The target is an interleukin from Albula, possibly a single domain of it: MSEGRRTKTSSCRLSAALSLLYLVVMPTVGAGGPIMCSHDLIGFVQYIMGKDKDMNSIEERLYTPEITDFEKCPYSTLNCFTKEMKVLMYHSTVEGIKEISKGLDLIPKQEDSVHCPQCEVHREKPVMAFLQTLEQIMQRMNAQSCR

The starting antibody Fv, numbered sequentially along each chain, was: VH: QVQLQQSDAELVKPGASVKISCKASGYTQDDDYYHWAKQKPEQGLEWIGYIRPSSGKTKYNEKFKGKATLTADKSSSTAYMQLNSLTSEDSAVYFCKRAPLNHWGQGTTLTVSS VL: DIQMTQSPASLSVSVGETVTITCRASENIDLDLAWYQQKQGKSPQLLVYATARLADGVPSRFSGSGSGTQYSLKINSLQSEDFGSYYCQHADDTTITFGGGTRLEIK

Folding the sequences together gives this model.
């Protein structure tokens, strides 16, 4: 008995009309469970990763938490990516970068339930590695938050 | 290494027009936003507007609509600002600034004198 | 339109002192704030961007902080070359707003 199930993306897709609702409403006040569902945010991250020449030309390195940091310290990790995205905006005007920054600004400003390290203790990595990790985290966040 | 070179100071009569240039060199990225700012003597900085040469997209501070016209030549990496119908209130130093890098030109002094 | 209120407008201090300049935004600006230094007759020079990131070559005696609507530039152990004017700047998508400036003078 074999199963060719492809479930990765279809359960989290939203129509264009509903994507704005999730960007505005899905940081649910008082819910405490899901963080945010955003297919647009992942789409912008993937788009700028495709700008290989532009992204690889940036010499600034960015503090880059790992996926395991997101699992232990989701809000501190997301806040670190939000802060570092502001830095990236000073080094590139590639379209999509400010949309990513705006999307990250919508993530709820909450404290994690454990003591979490400051953004600056994480390894500095090239922009492309930073974006690759951000993509992984956004995929994980959507898996937890989209229905 | 990166430089924004602005055109020389101008002394002009009221009612005239002037065109100030800003030439970029040393940048690895060819197409970025050019912003312009005004600074009157012993006063603060005031944003005028921007142009993105690749698309010709512009945006102006409402205060400068009709006063300033922003253009660019992407092949020469040069942005331009034309100021029209000059009055003594237009006497100032004008700066260009290129995004994303926060480098400023040296400024162009405009003196409008009857 | 976002307004930036910078204080103080001027400050008279001695070499070696610590200075704090503040900038208040009319609404949340989500860490999108930069600080510039301008010497008389020169163009502005970037000191701090993204609230707290030092620009290349800026001494560590400069530091930025803040969140939401309240931001600060701190200068520890002020040096003679630090006198001049300081401006905060917010840049959203397409617009730039400057604070009114702070003139830092030798006492």
């Amino acid at each position: 008995m074999s199963e060719g199930r492809r479930t990765k993306t279809s359960s989290c897709r939203l129509s264009a009309a509903l994507s704005l609702l999730y960007l505005v409403v899905m940081p649910t006040v008082g819910a405490g469970g899901p963080i945010m569902c955003s297919h647009d945010l992942i789409g912008f991250v993937q788009y700028i990763m495709g700008k290989d020449k532009d992204m690889n030309s940036i010499e600034e390195r960015l503090y880059t938490p790992e996926i395991t940091d997101f699992e232990k310290c989701p809000y501190s990790t997301l806040n670190c990516f939000t802060k570092e995205m502001k830095v990236l905006m000073y080094h590139s005007t590639v379209e999509g970068i400010k949309e990513i920054s705006k999307g990250l600004d919508l993530i709820p400003k909450q404290e994690d339930s454990v003591h979490c390290p400051q953004c600056e203790v994480h390894r500095e990595k090239p922009v492309m590695a930073f974006l690759q990790t951000l993509e992984q985290i956004m995929q994980r966040m959507n898996a937890q938050s989209c229905r | 290494q990166v430089q924004l070179q602005q055109s020389d100071a101008e002394l002009v009569k009221p009612g005239a027009s002037v065109k100030i240039s800003c030439k970029a060199s040393g940048y690895t990225q060819d197409d970025d936003y050019y912003h312009w700012a005004k600074q009157k003597p012993e006063q603060g900085l005031e944003w005028i507007g921007y142009i993105r040469p690749s698309s010709g997209k512009t945006k102006y501070n409402e205060k400068f609509k009709g006063k300033a016209t922003l253009t660019a030549d992407k092949s020469s990496s040069t942005a331009y600002m034309q100021l029209n119908s000059l009055t003594s209130e237009d006497s100032a130093v004008y700066f260009c600034k290129r995004a994303p890098l926060n480098h400023w030109g040296q400024g162009t002094t405009l003196t409008v004198s009857s | 339109d976002i307004q930036m209120t910078q204080s103080p407008a001027s400050l008279s201090v001695s070499v070696g002192e610590t200075v704090t300049i503040t900038c208040r935004a009319s609404e949340n600006i989500d860490l999108d704030l930069a600080w510039y230094q301008q010497k008389q007759g020169k163009s502005p020079q970037l000191l701090v961007y993204a609230t707290a990131r030092l620009a290349d070559g800026v001494p560590s005696r400069f530091s930025g902080s803040g969140s939401g609507t309240q931001y600060s530039l701190k200068i520890n152990s002020l040096q003679s070359e630090d006198f001049g004017s300081y401006y905060c700047q917010h840049a959203d998508d397409t617009t730039i707003t400057f604070g009114g400036g702070t003139r830092l003078e030798i006492k």

Every structure and effect on binding described here is a computer model's estimate, and none was measured.

The first mutant, heavy-chain L101F + light-chain D30N, was predicted to weaken binding. The phenylalanine leaned on target Y90, which the leucine had only grazed. The asparagine kept the aspartate's backbone hydrogen bond to target K86 and removed a negative charge near target D105. Both changes looked reasonable, so the contacts did not explain the loss.

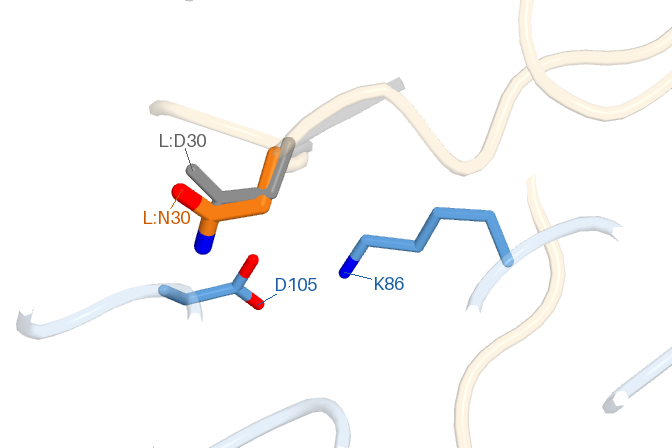
Light-chain D30N beside target K86 and D105, with the old side chain in gray, the new one in orange and the target in blue. Only one of the repeated predictions is pictured each time, with dashes for its possible hydrogen bonds; a bond that most other predictions lack is treated as absent in the text.

Heavy-chain A99P + light-chain Y49G brought a large predicted loss, and the complex could no longer be modelled reliably. A99 had only brushed target T93, but Y49, a framework residue, had rested against target V87, Y90 and H91 and hydrogen-bonded to H91. Glycine offers none of that side-chain contact, though the proline may also have distorted CDR-H3.

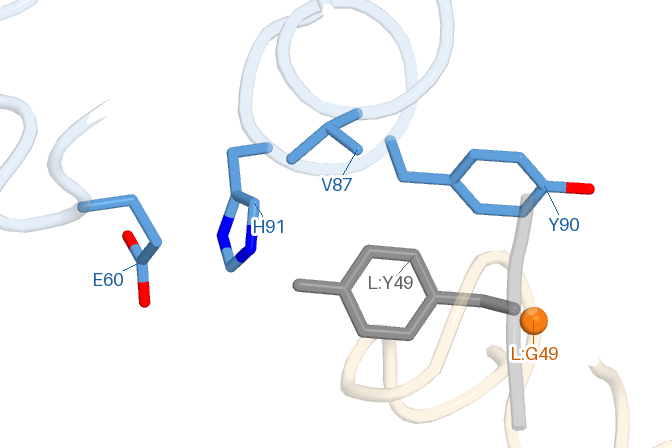
Light-chain Y49G with target E60, V87, Y90 and H91.

With heavy-chain P100L + light-chain L31V, computed binding dropped sharply and the binding position became uncertain. P100 in CDR-H3 had nestled against target Y90, H91 and T93, while L31 in CDR-L1 had touched target K83. Losing proline's rigid ring may have loosened the loop, or the shorter valine may have fallen short of the lysine.

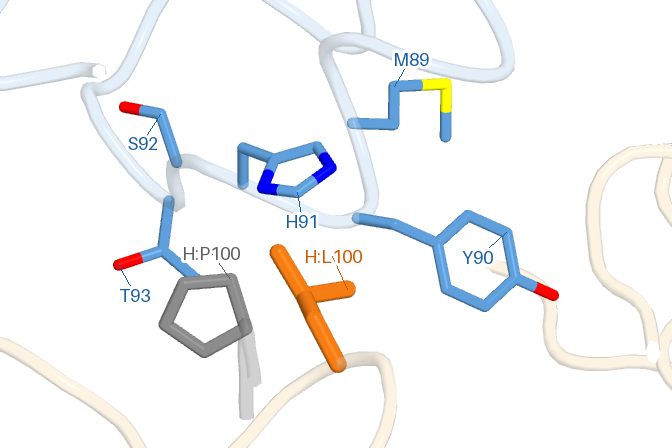
Heavy-chain P100L overlaid on the earlier design's pose, with target M89 through T93.

Light-chain D32W + A50M was predicted to be strongly deleterious and gave no dependable structure of the complex. D32 had formed a salt bridge with target K86, and A50 in CDR-L2 had sat against target K86 and V87. The pair removed a complementary charge and added bulk that this spot perhaps could not hold.

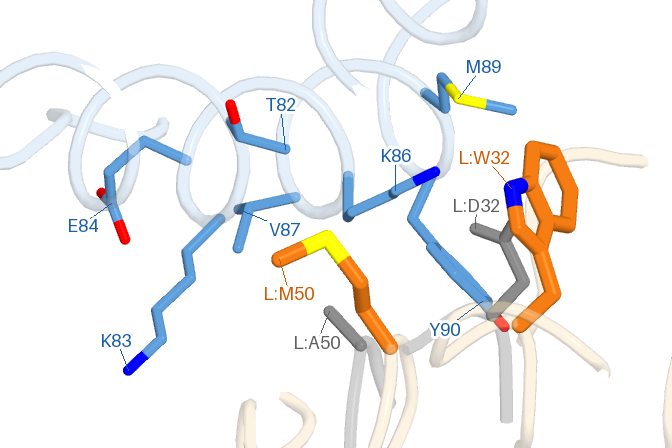
Light-chain D32W + A50M overlaid on the earlier design's pose, around target K86, V87 and Y90.

Light-chain A52S was predicted to be beneficial, and this mutant became the working design. Neither alanine nor serine kept a steady contact with the target, so any effect was presumably indirect, perhaps through the shape of CDR-L2. In the new model, light-chain A50 also reached target Y90, while light-chain D32 no longer bridged to target K86.

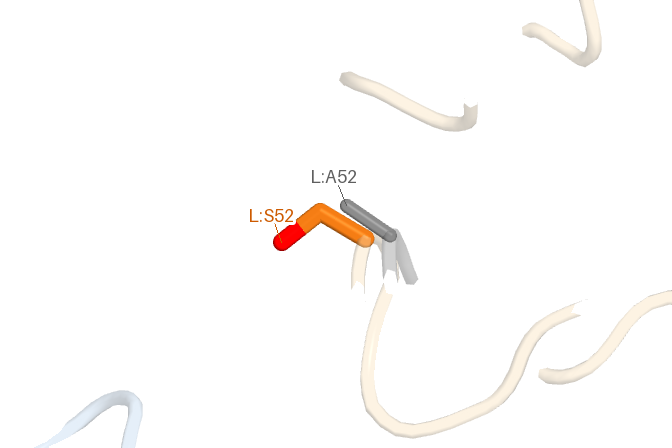
Light-chain A52S, with no target residue near enough to draw.

Light-chain D30H + I96Y was predicted to be neutral and was not kept. Histidine preserved the backbone hydrogen bond to target K86 and lay against target D105 without aspartate's like charge. Position 96 stayed clear of the target. Elsewhere, heavy-chain Y33 picked up target T93 while light-chain A50 lost target Y90, and these shifts may have balanced out.

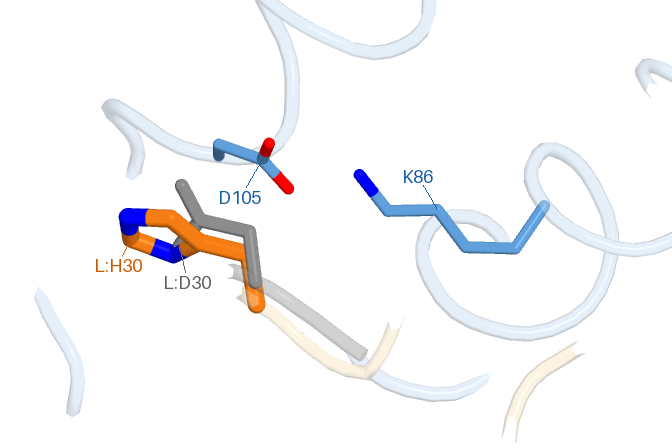
Light-chain D30H next to target K86 and D105.

Predicted affinity fell steeply for light-chain D30H + D92Y, which the model could not place with confidence. D92 in CDR-L3 had made no lasting target contact, so no lost interaction there accounted for the result. Since H30 had just been tolerated with another partner, the bulky tyrosine, or the combination, was the likelier problem.

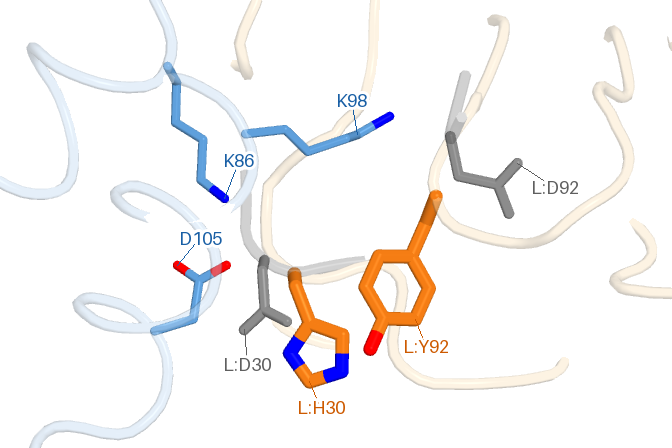
Light-chain D30H + D92Y overlaid on the earlier design's pose, with target K86, K98 and D105.

Light-chain D30Q + A50W also produced a large predicted loss, with no trustworthy binding arrangement. A50 had been tucked against target K86, V87 and Y90, where tryptophan probably had too little room. That fitted the earlier methionine mutant, although glutamine at position 30, beside target D105, could have contributed.

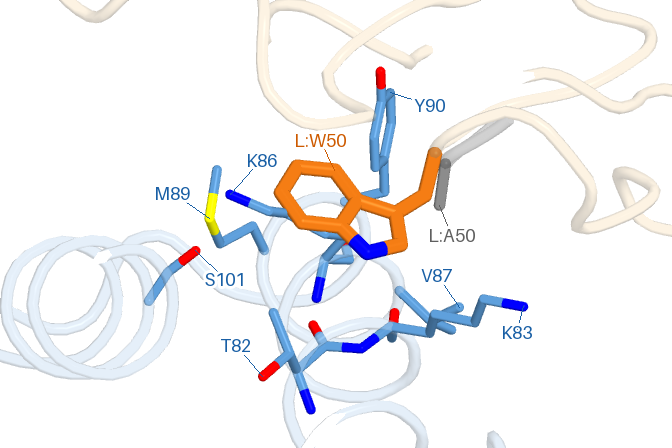
Light-chain A50W overlaid on the earlier design's pose, among target residues including K86, V87 and Y90.

Heavy-chain N102I + light-chain D32R was predicted to weaken binding. Position 102 only skimmed target Y90 with either side chain. D32 had lightly touched target M89 and Y90, whereas arginine formed a salt bridge with target D105 but brought its positive charge close to target K86. Light-chain D93 also lost its bridge to target K102. These costs may have outweighed the new bridge and the hydrogen bonds that light-chain Y49 and R53 gained to target E60 and the R61 backbone, respectively.

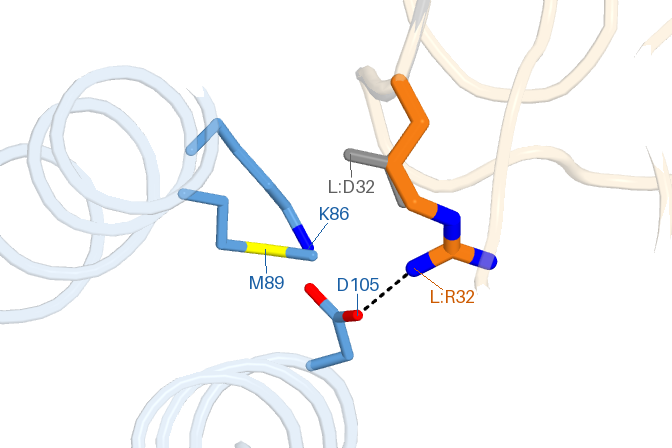
Light-chain D32R with target K86, M89 and D105.

Computed binding went far down with light-chain A50Q + R53N, and the model found no convincing fit. R53 in CDR-L2 had formed salt bridges with target E60 and E84 and lain along target V87. Asparagine is too short and lacks the charge to do the same, while glutamine again enlarged the snug position 50. Either could have been responsible.

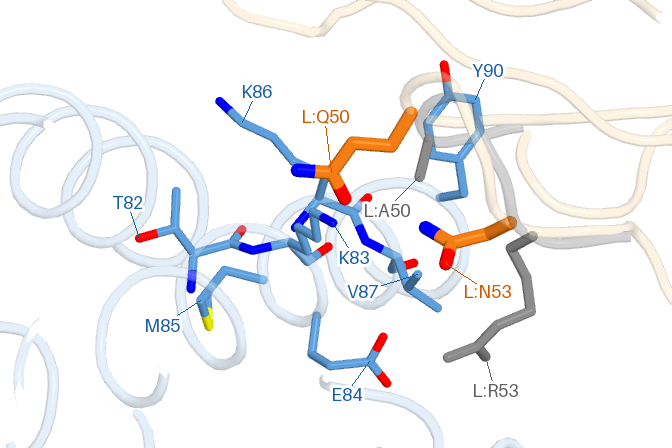
Light-chain A50Q + R53N overlaid on the earlier design's pose, with target T82 through V87 and Y90.

Heavy-chain L101G alone was predicted to be strongly deleterious. The leucine had no steady target contact in the working design, whereas the glycine's backbone hydrogen-bonded to target Y90. Heavy-chain N102 and light-chain L46 also engaged that tyrosine as light-chain A50 lost it. The added contacts did not explain the loss, although glycine may have left CDR-H3 too flexible in this background.

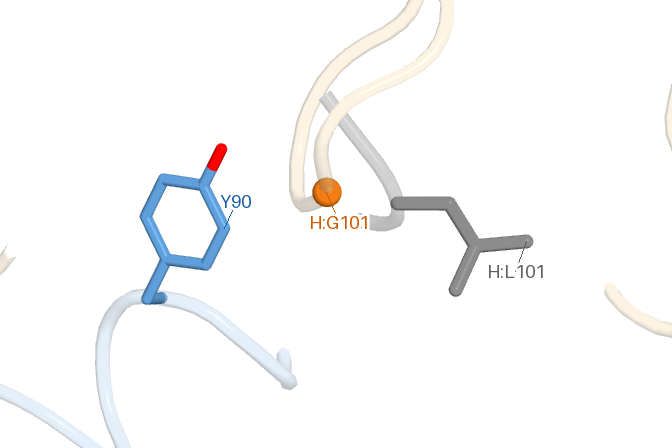
Heavy-chain L101G beside target Y90.

Light-chain D30H + D32E gave a predicted gain and was carried into the working design. H30 again held the backbone hydrogen bond to target K86 without a negative charge beside target D105. Glutamate, one carbon longer than aspartate, lay against target K86 and restored the salt bridge, though it was itself near target D105 and light-chain D93 lost its bridge to target K102. The extra reach plausibly helped, but the two mutations were not separated.

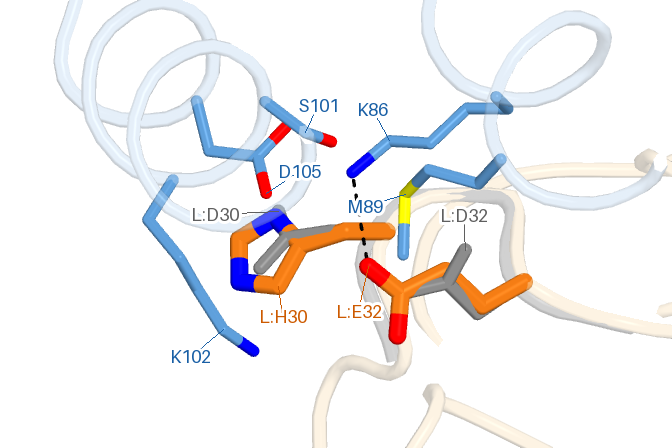
Light-chain D30H + D32E with target K86, M89, S101, K102 and D105.

Predicted affinity was essentially unchanged by light-chain A91M + D93N, so the working design stayed as it was. Methionine reached target Y90, which alanine had not. Asparagine gave up D93's salt bridge with target K98, but neighboring light-chain D92 took it over, possibly cushioning the change.

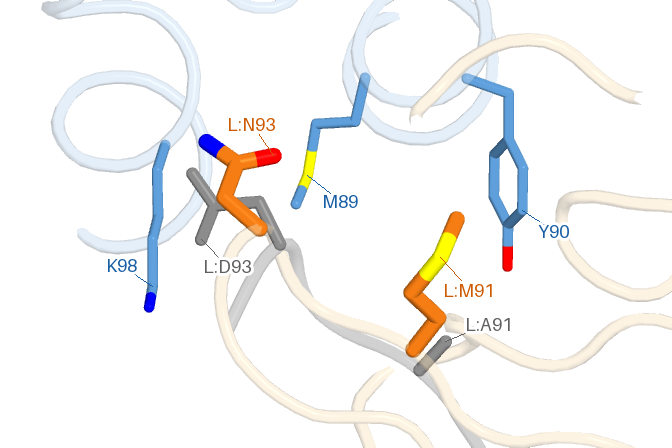
Light-chain A91M + D93N with target M89, Y90 and K98.

Heavy-chain P100S + light-chain E32Q was predicted to weaken binding greatly and left the complex poorly defined. P100 had fitted against target Y90, H91 and S92, and E32 had paired with target K86. Serine lacks proline's rigidity and glutamine lacks glutamate's charge, so both were plausible causes.

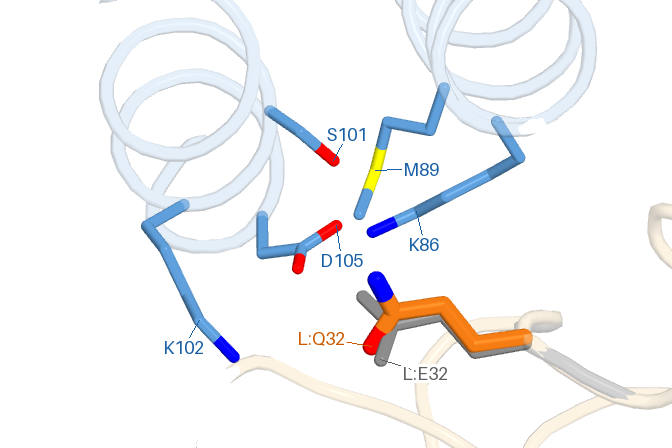
Light-chain E32Q overlaid on the earlier design's pose, near target K86, K102 and D105.

Light-chain R53F + D93N led to a large predicted loss and no credible placement on the target. Phenylalanine might cover target V87, but it cannot replace arginine's salt bridges to target E60 and E84. D93N had been tolerated alongside A91M, which pointed toward R53F without proving it.

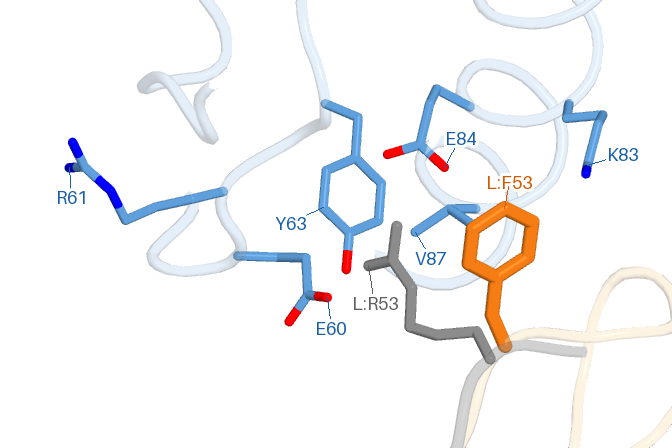
Light-chain R53F overlaid on the earlier design's pose, with target residues including E60, E84 and V87.

Heavy-chain Y33E + light-chain L31W was predicted to strengthen binding, and both mutations joined the working design. Glutamate in CDR-H1 kept the tyrosine's contact with target T93. Tryptophan spread across target T82 and K83, where leucine had touched only K83. Heavy-chain D31 gained contact with target V94 but came near the like-charged target D54, and light-chain H30 lost its hydrogen bond to target K86. Broader surface contact may have helped, though neither mutation could be credited alone.

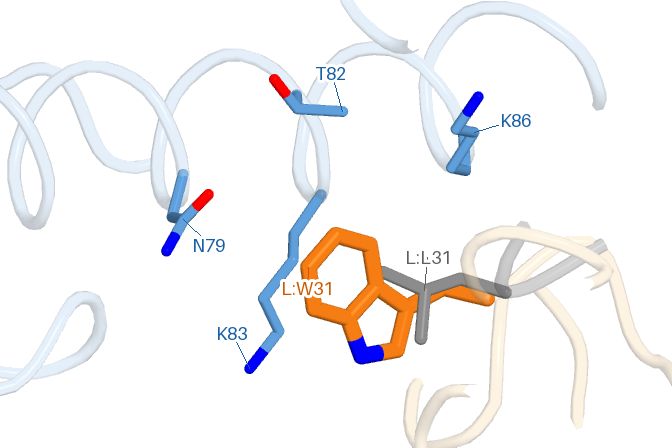
Light-chain L31W with target N79, T82, K83 and K86.

Heavy-chain L101G + light-chain A91L was predicted to be neutral and was not adopted. By now L101 rested against target Y90 and H91 and made a backbone-to-backbone hydrogen bond with Y90. Glycine kept only that bond, position 91 made no steady contact, and heavy-chain R52 gained a contact with target E95. The contrast with L101G alone suggested that its cost depended on the rest of the antibody.

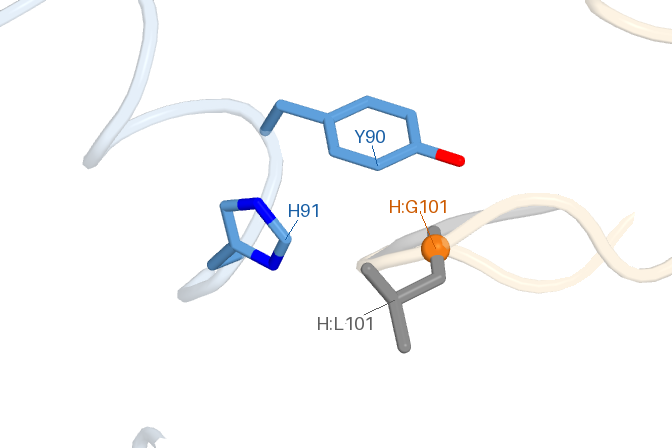
Heavy-chain L101G with target Y90 and H91.

The best design combined heavy-chain Y33E with light-chain D30H + L31W + D32E + A52S. It had a confidently modelled interface and was predicted to bind far better than the starting antibody.

Its sequence was: VH: QVQLQQSDAELVKPGASVKISCKASGYTQDDDEYHWAKQKPEQGLEWIGYIRPSSGKTKYNEKFKGKATLTADKSSSTAYMQLNSLTSEDSAVYFCKRAPLNHWGQGTTLTVSS VL: DIQMTQSPASLSVSVGETVTITCRASENIHWELAWYQQKQGKSPQLLVYATSRLADGVPSRFSGSGSGTQYSLKINSLQSEDFGSYYCQHADDTTITFGGGTRLEIK

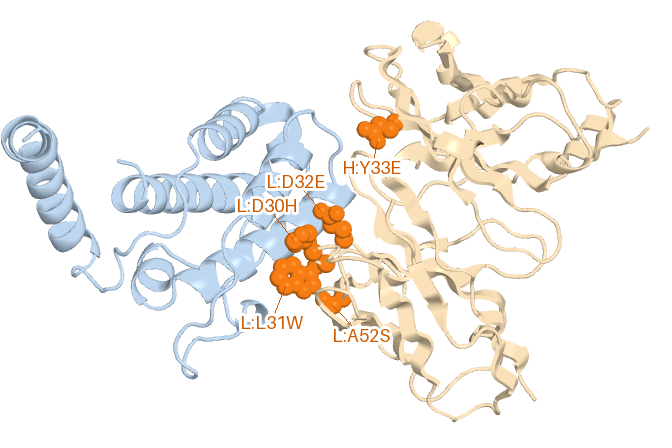
The final complex, with the target in pale blue, the antibody in pale orange and the changed side chains as orange spheres.

The predictions favor a binder that covers the target's helical stretch from T82 to H91 and the loop just beyond it. In the light chain, that means an aromatic residue at 49 against target V87, Y90 and H91, a small one at 50, and arginine at 53 for target E60 and E84. They also favor glutamate at light-chain 32 for target K86, histidine at 30 beside target D105, a broad ring at 31 over target T82 and K83, and serine at 52 away from the target. An acidic CDR-L3 residue suits target K98 and K102, though its position seems less strict.

In the heavy chain, the predictions favor proline at 100 against target H91 through T93, leucine at 101 by target Y90, and D31, E33 and R52 around target T93. They argue against bulk at light-chain 50, a positive charge facing target K86, and replacing light-chain Y49, light-chain R53 or heavy-chain P100, while glycine at heavy-chain 101 looks risky. Most of these preferences come from paired mutations, so they are firmer for the combinations than for any single residue.